# Mutating a nanobody against an Achromobacter TlpA protein

The target is a TlpA disulfide reductase family protein from Achromobacter: NPPPPPLVLPDLSGREQKLAAWRGNVVIVSFWATWCDPCRDEIPLMSAMAKRHREEGLRLVAVNVGEALGKITTFLAKWPVAGTVLHDRNSTVSKKWDAVGLPANYLVDRGGSIRHWHLGALDWKAANVTSVVTRMLRA

The starting nanobody, numbered sequentially along its chain: EVQLVESGGGLVQAGGSLRLSCVASGITIDENVMAWYRQPPGNERDWVATIFDDKINYADSVKGRFTVSRDNAKNTLYLQMNSLEPEDTATYYCWDPVDKIWGQGTLVTVSS

A model of the two together, with the target as the first chain:
Amino acid sequence: NPPPPPLVLPDLSGREQKLAAWRGNVVIVSFWATWCDPCRDEIPLMSAMAKRHREEGLRLVAVNVGEALGKITTFLAKWPVAGTVLHDRNSTVSKKWDAVGLPANYLVDRGGSIRHWHLGALDWKAANVTSVVTRMLRA
Amino acid sequence: EVQLVESGGGLVQAGGSLRLSCVASGITIDENVMAWYRQPPGNERDWVATIFDDKINYADSVKGRFTVSRDNAKNTLYLQMNSLEPEDTATYYCWDPVDKIWGQGTLVTVSS
Repeated sequence: NPPPPPLVLPDLSGREQKLAAWRGNVVIVSFWATWCDPCRDEIPLMSAMAKRHREEGLRLVAVNVGEALGKITTFLAKWPVAGTVLHDRNSTVSKKWDAVGLPANYLVDRGGSIRHWHLGALDWKAANVTSVVTRMLRA
Repeated sequence: EVQLVESGGGLVQAGGSLRLSCVASGITIDENVMAWYRQPPGNERDWVATIFDDKINYADSVKGRFTVSRDNAKNTLYLQMNSLEPEDTATYYCWDPVDKIWGQGTLVTVSS
């Protein structure tokens, strides 16, 4: 249960956000890009899950890897995220997190430890995924 | 299973208004991202609007003229179309990206 690498990035307004500020919540940290077709398929699913479990403390932090702000905002108009979108313009944070392929998803517990991670497409509607999330929320 | 049924299309003169409905079953529309698309004759489907939670985004071509709303009690998504132009002629679809389900579409024809 090692601590994650630091995650300190601007949101789309340019305001600095730190993963540590989400302590007390279970956090999905998802690295994505607009050119990543499986990422596009996952965003609505992750958003639905985050909304469904919001009152239980589930939060979504979606980190865009290496794209210009205008491209991100145009994409999000069609494909909104139910959470905070962070801007990793230079791909520095994604490299430190070993998000070498997209999508890359991490489940961070309420204490800030990564409990689960997956590189590549993930079926967020599958029972094995949903049960992991609900178990973490109840812990 | 998820089903989306659009209605409210028809023939309208330029400058007129129409309200389209999309009745959903098998999902709760206020929990999901929902979208409106349209397909002009002989063309690809174009994005019109997306609603999620309390945020609604519109394509530039319809902004200020079209309004999305929903009635959660009826599990129904609406598209209010005002100041219609002949270029708005299309089959209009609602879209559930979570389940990858389209409705059957409802045809809107705007005459000059």

All structures and binding outcomes here come from computation, and none has been measured.

## Around target Pro44 and Lys78

Step 1 changes binder asparagine 57 to serine and valine 98 to methionine. Asn57 rests against target Ala77, and Val98 against target Pro44 and Leu45. The variant is predicted to bind far more weakly than the starting design, our initial reference. It has no reliable docked position, so contacts cannot explain the loss.

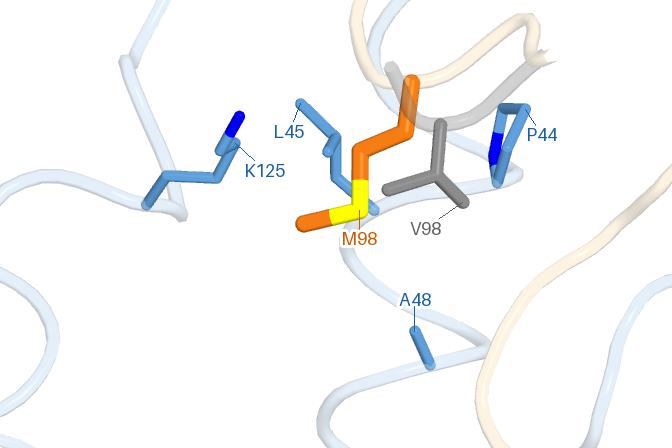
Valine 98 to methionine, old side chain gray and new orange, with target Pro44, Leu45 and Lys125 in blue. These views use one predicted model apiece and draw its polar contacts as dashes; a bond that most other predictions lack is treated as absent in the text.

Step 2 mutates glutamate 31 to leucine and valine 98 to histidine. Glu31 only grazes target Ala48 and Lys51, while Val98 covers target Pro44 and Leu45. Expected affinity is about the same, and the reference stays. Leu31 meets target Lys51 and His98 trades target Pro44 for Lys125, so gains and losses may cancel.

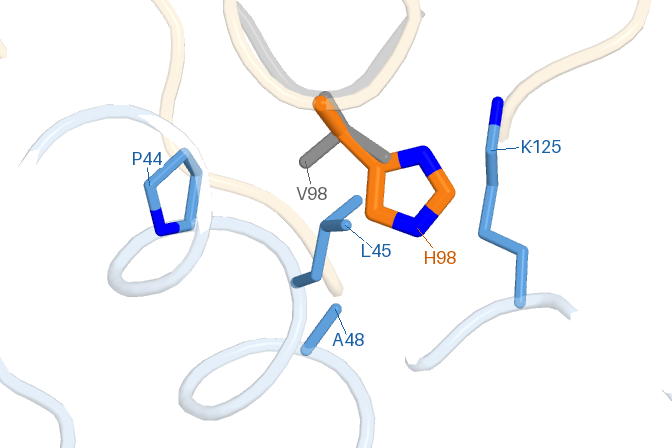
Valine 98 to histidine, beside target Pro44, Leu45 and Lys125.

Step 3 takes aspartate 30 to glutamate and threonine 50 to methionine. Asp30's backbone hydrogen-bonds to target Lys51; Thr50 touches target Pro80 and hydrogen-bonds to the target's Lys78 backbone. By the model, binding becomes much less likely. No dependable complex emerges, possibly because methionine lacks threonine's hydroxyl, though either mutation could be responsible.

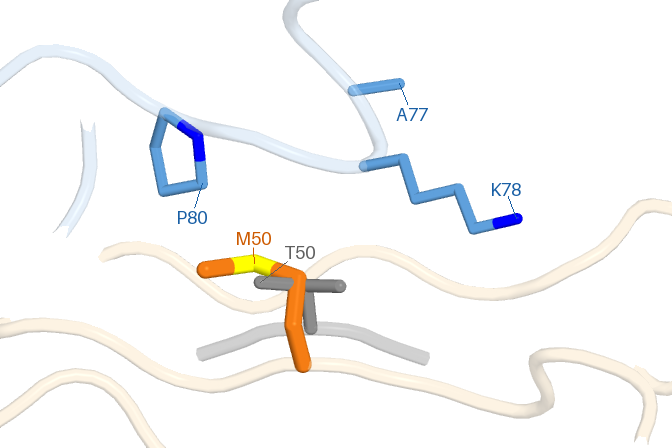
Threonine 50 to methionine, with target Ala77, Lys78 and Pro80.

Step 4 changes valine 33 to proline and aspartate 99 to glutamate. Val33 touches target Pro80, and Asp99 forms a salt bridge with target Lys125. The modelled interface improves, making this the reference. Glu99 keeps the bridge, Pro33 meets target Pro44, and binder Pro33, Ala35, Thr50 and Trp95 gather around target Trp79. Covering that aromatic ring may outweigh Thr50 leaving target Pro80 and Lys100 losing its bridge to target Asp41.

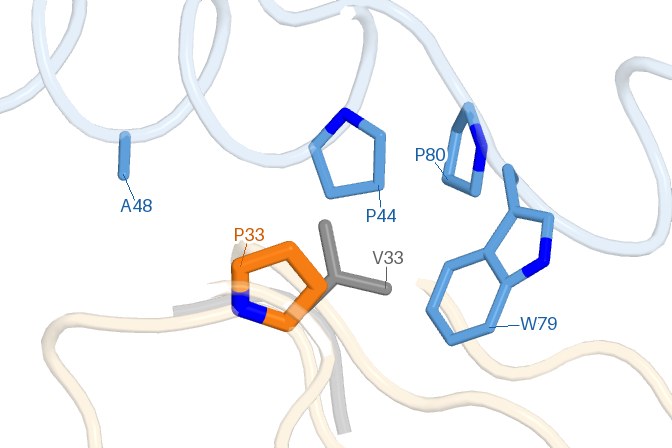
Valine 33 to proline, near target Pro44, Trp79 and Pro80.

Step 5 turns proline 33 to tryptophan and threonine 50 to phenylalanine. Both old residues touch target Trp79, and Thr50 bonds to the target's Lys78 backbone. The pair is expected to reduce affinity sharply. The nanobody cannot be placed confidently; two bulky rings plausibly overcrowd this patch.

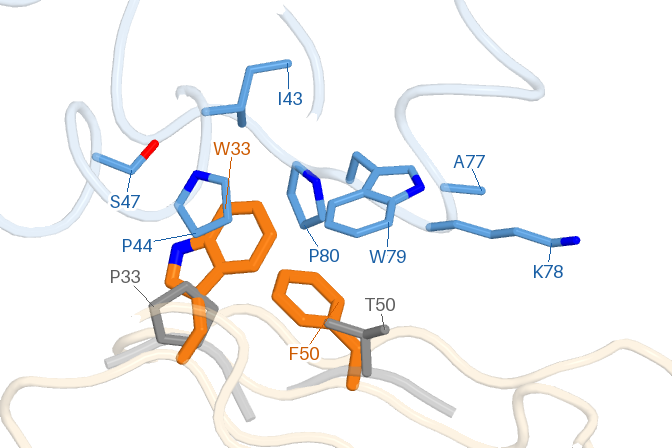
Proline 33 to tryptophan and threonine 50 to phenylalanine, with target Pro44, Lys78 and Trp79.

## The target's Lys51, Lys125 and Trp79

Step 6 changes aspartate 53 to serine and glutamate 99 to isoleucine. These acids pair with target Lys51 and Lys125, respectively. Predicted binding is far weaker. There is no trustworthy pose, and removing both salt bridges is a likely cause.

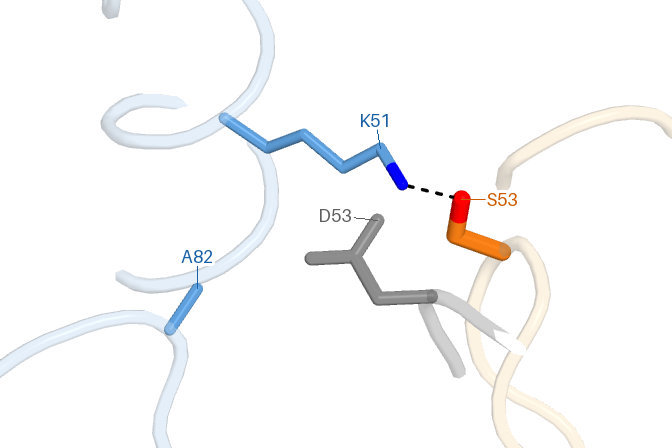
Aspartate 53 to serine, beside target Lys51 and Ala82.

Step 7 mutates aspartate 30 to phenylalanine and glutamate 99 to aspartate. Asp30's backbone bonds to target Lys51, and Glu99 pairs with target Lys125. The modelled interface deteriorates. Both interactions survive and binder Tyr37 gains target Trp79, so the contacts leave the decline unexplained.

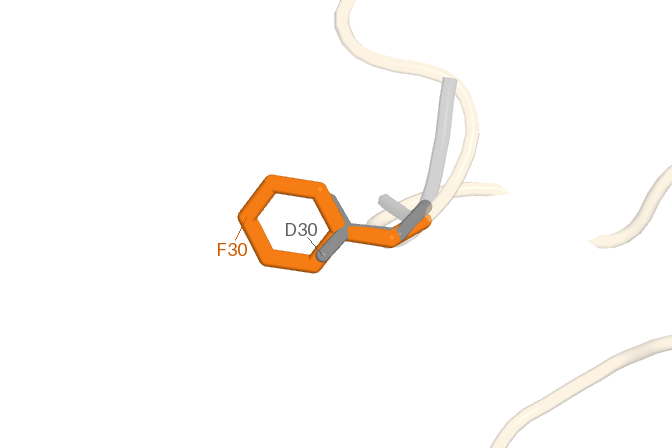
Aspartate 30 to phenylalanine, with no target residue close enough to draw.

Step 8 takes alanine 35 to proline and proline 97 to glutamate. Both old residues touch target Trp79, and Pro97 also meets target Pro44. The model finds this variant less likely to bind. Pro35 makes no lasting contact, while Glu97 keeps both neighbors. Proline may disturb the binder's strand, or a carboxylate may suit these nonpolar rings poorly.

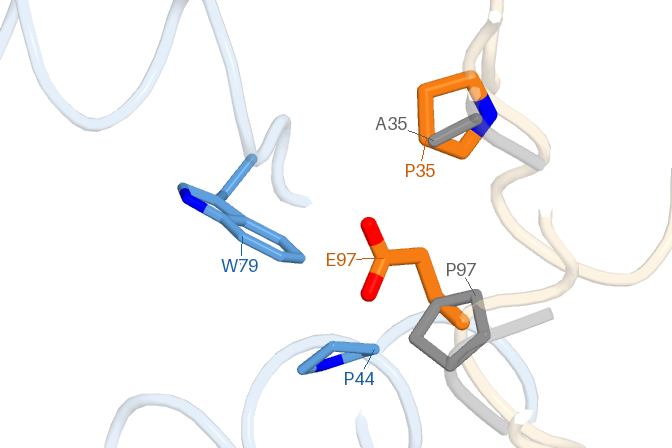
Proline 97 to glutamate and alanine 35 to proline, with target Pro44 and Trp79.

## The target's Ala48 helix and Pro80 loop

Step 9 changes glutamate 31 to isoleucine and phenylalanine 52 to leucine. Glu31 skims target Ala48 and Lys51; Phe52 lies against target Ser47, Lys51 and Ala82. The variant is predicted to bind more tightly and becomes the reference. Ile31 touches target Ala48 and bonds through its backbone to target Lys51, while Leu52 settles along target Pro80, Val81 and Ala82. This nonpolar fit may compensate for reduced packing around target Trp79.

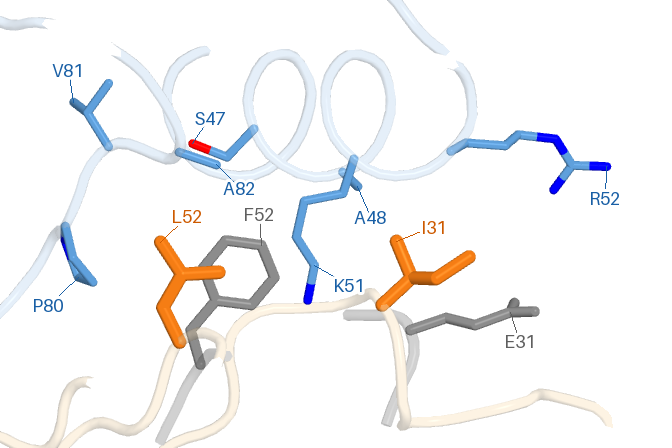
Phenylalanine 52 to leucine and glutamate 31 to isoleucine, with target Ala48, Lys51 and Val81.

Step 10 mutates isoleucine 31 to leucine and leucine 52 to phenylalanine, replacing the partners of target Ala48 and the Pro80 loop. Expected affinity drops steeply. Leu31 hardly reaches the target helix, and Phe52 exchanges target Val81 for Ser47 and Lys51. Shape seems to matter beyond hydrophobicity.

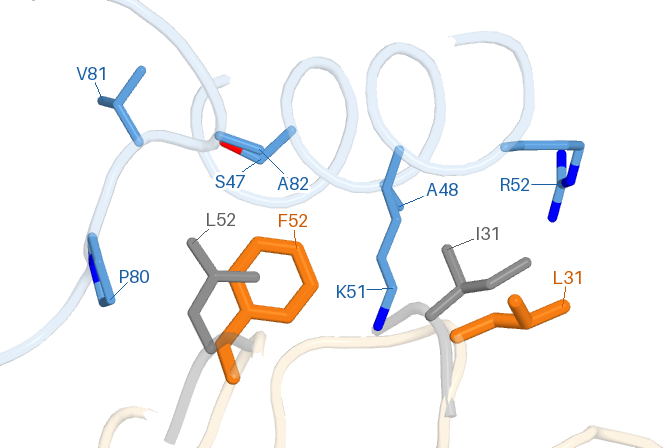
Leucine 52 to phenylalanine and isoleucine 31 to leucine, with target Ser47, Ala48 and Lys51.

Step 11 turns proline 33 to histidine and proline 97 to leucine. Both prolines sit against target Pro44. Binding is far less likely, by the model. No convincing arrangement is found, perhaps because larger side chains crowd the helix or the binder's loops lose rigidity.

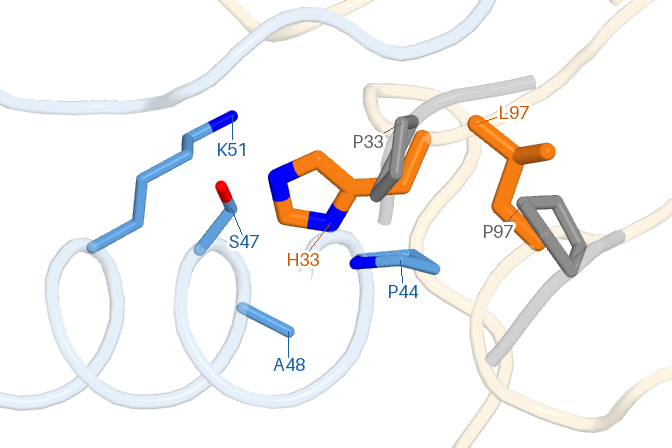
Proline 97 to leucine and proline 33 to histidine, overlaid on the reference pose near target Pro44 and Ala48.

Step 12 changes leucine 52 to valine and aspartate 53 to leucine. Leu52 lines the target's Pro80 loop, and Asp53 bridges to target Lys51 and Arg54. Much weaker binding is predicted. The pose is uncertain, but valine's shorter reach and the missing negative charge could each contribute.

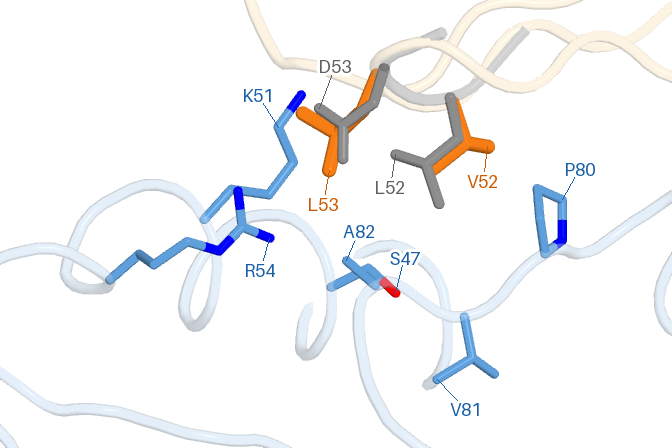
Leucine 52 to valine and aspartate 53 to leucine, overlaid on the reference pose near target Lys51, Arg54 and Pro80.

Step 13 takes isoleucine 31 to phenylalanine and leucine 52 to isoleucine. The old side chains touch target Ala48 and the Pro80 loop, respectively. Together the mutations are expected to reduce affinity greatly. Without a reliable complex, extra bulk at 31 and altered branching at 52 are only possible explanations.

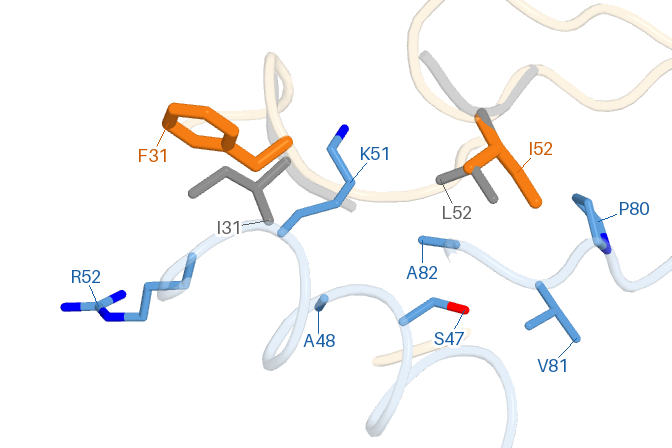
Leucine 52 to isoleucine and isoleucine 31 to phenylalanine, overlaid on the reference pose near target Ala48 and Pro80.

## Where the CDRs meet target Pro44 and Lys78 to Ala82

Step 14 mutates isoleucine 56 to leucine and proline 97 to glutamine. Ile56 has no consistent target partner, while Pro97 touches target Pro44. The modelled interface improves greatly, and this becomes the reference. Gln97 keeps target Pro44, adds Trp79 and hydrogen-bonds to the Lys78 backbone; binder Lys55 gains a bond to the target's Val81 backbone. Glutamine's neutral amide plausibly helps, although Leu56, still without steady contact, could act indirectly.

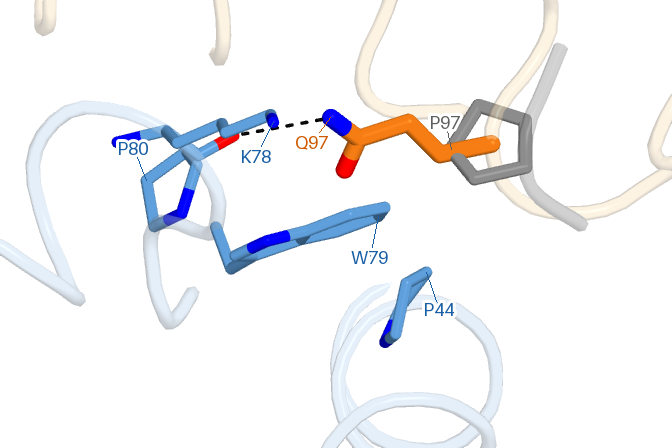
Proline 97 to glutamine, with target Pro44, Lys78 and Trp79.

Step 15 changes isoleucine 29 to leucine and leucine 52 to phenylalanine. Ile29 makes no regular contact, and Leu52 lines target Pro80 through Ala82. The variant is predicted to bind more weakly. Leu29 remains unengaged, while Phe52 again abandons target Val81 for the helix, suggesting that leucine fits the loop better.

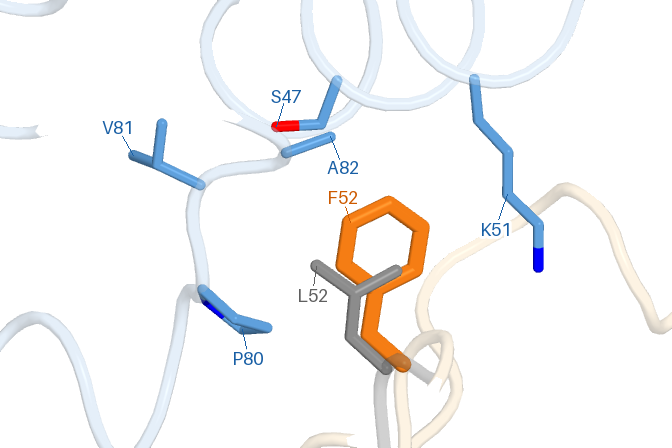
Leucine 52 to phenylalanine, beside target Ser47, Lys51 and Val81.

Step 16 turns isoleucine 31 to tyrosine and glutamine 97 to methionine. Ile31 touches target Ala48 and Lys51; Gln97 engages target Pro44, Lys78 and Trp79. Predicted affinity holds roughly level, leaving the reference unchanged. Met97 retains the packing without the hydrogen bond, and Tyr31 adds target Arg52, which may offset that loss.

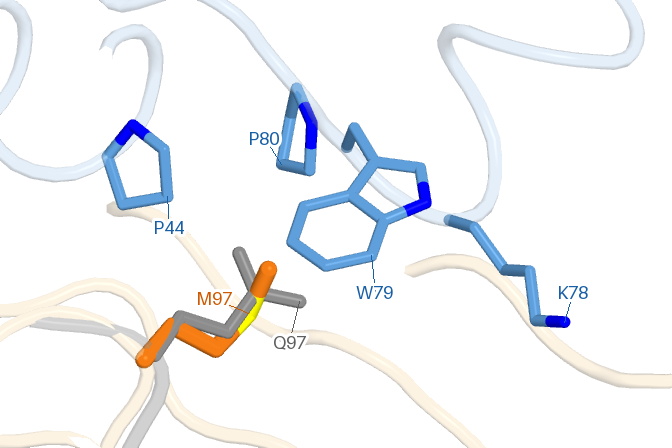
Glutamine 97 to methionine, with target Pro44, Lys78 and Trp79.

Step 17 mutates asparagine 57 to serine and valine 98 to isoleucine. Asn57 now hydrogen-bonds to the target's Ala77 backbone, and Val98 rests on target Pro44 and Leu45. The model rates binding less likely. All those contacts persist, so they offer no clear reason.

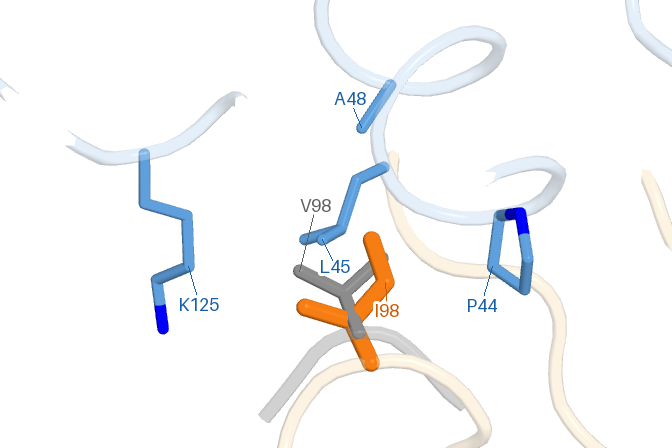
Valine 98 to isoleucine, near target Pro44 and Leu45.

Step 18 changes leucine 52 to phenylalanine and glutamine 97 to proline. Leu52 follows the target's Pro80 loop, and Gln97 meets target Pro44, Lys78 and Trp79. The modelled interface deteriorates severely. Phe52 loses target Pro80 and Val81, and the hydrogen bonds from binder positions 55 and 97 disappear. Added packing around target Trp79 apparently cannot replace them.

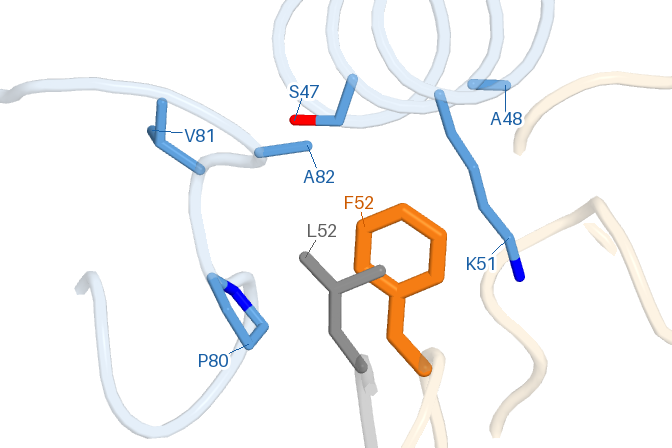
Leucine 52 to phenylalanine, with target Ser47, Lys51 and Ala82.

## The whole interface

The best design overall comes from step 14 and is predicted to bind far more tightly than the start. It carries Ile31, Pro33, Leu52, Leu56, Gln97 and Glu99.

Its sequence: EVQLVESGGGLVQAGGSLRLSCVASGITIDINPMAWYRQPPGNERDWVATILDDKLNYADSVKGRFTVSRDNAKNTLYLQMNSLEPEDTATYYCWDQVEKIWGQGTLVTVSS

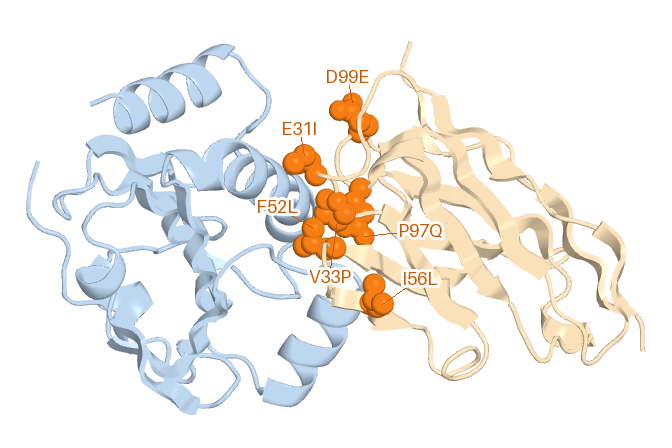
The final complex, target pale blue and binder pale orange, with side chains that differ from the start as orange spheres.

The predictions favor closely fitted nonpolar side chains: Ile31 on target Ala48, Pro33 and Val98 around target Pro44, and Leu52 along target Pro80 to Ala82. They also favor hydrogen bonds to the target's backbone, from binder Thr50 and Gln97 to Lys78, Lys55 to Val81, and Asn57 to Ala77. Acids at binder positions 53 and 99 complement target Lys51 and Lys125, while binder Lys100 pairs with target Asp41.

The same predictions discourage large rings at 33, bulk at 50, replacing Leu52, and removing those acids. Positions 31 and 97 allow some variety, since tyrosine and methionine are tolerated together. Every step pairs two mutations, so each single-position preference remains an inference.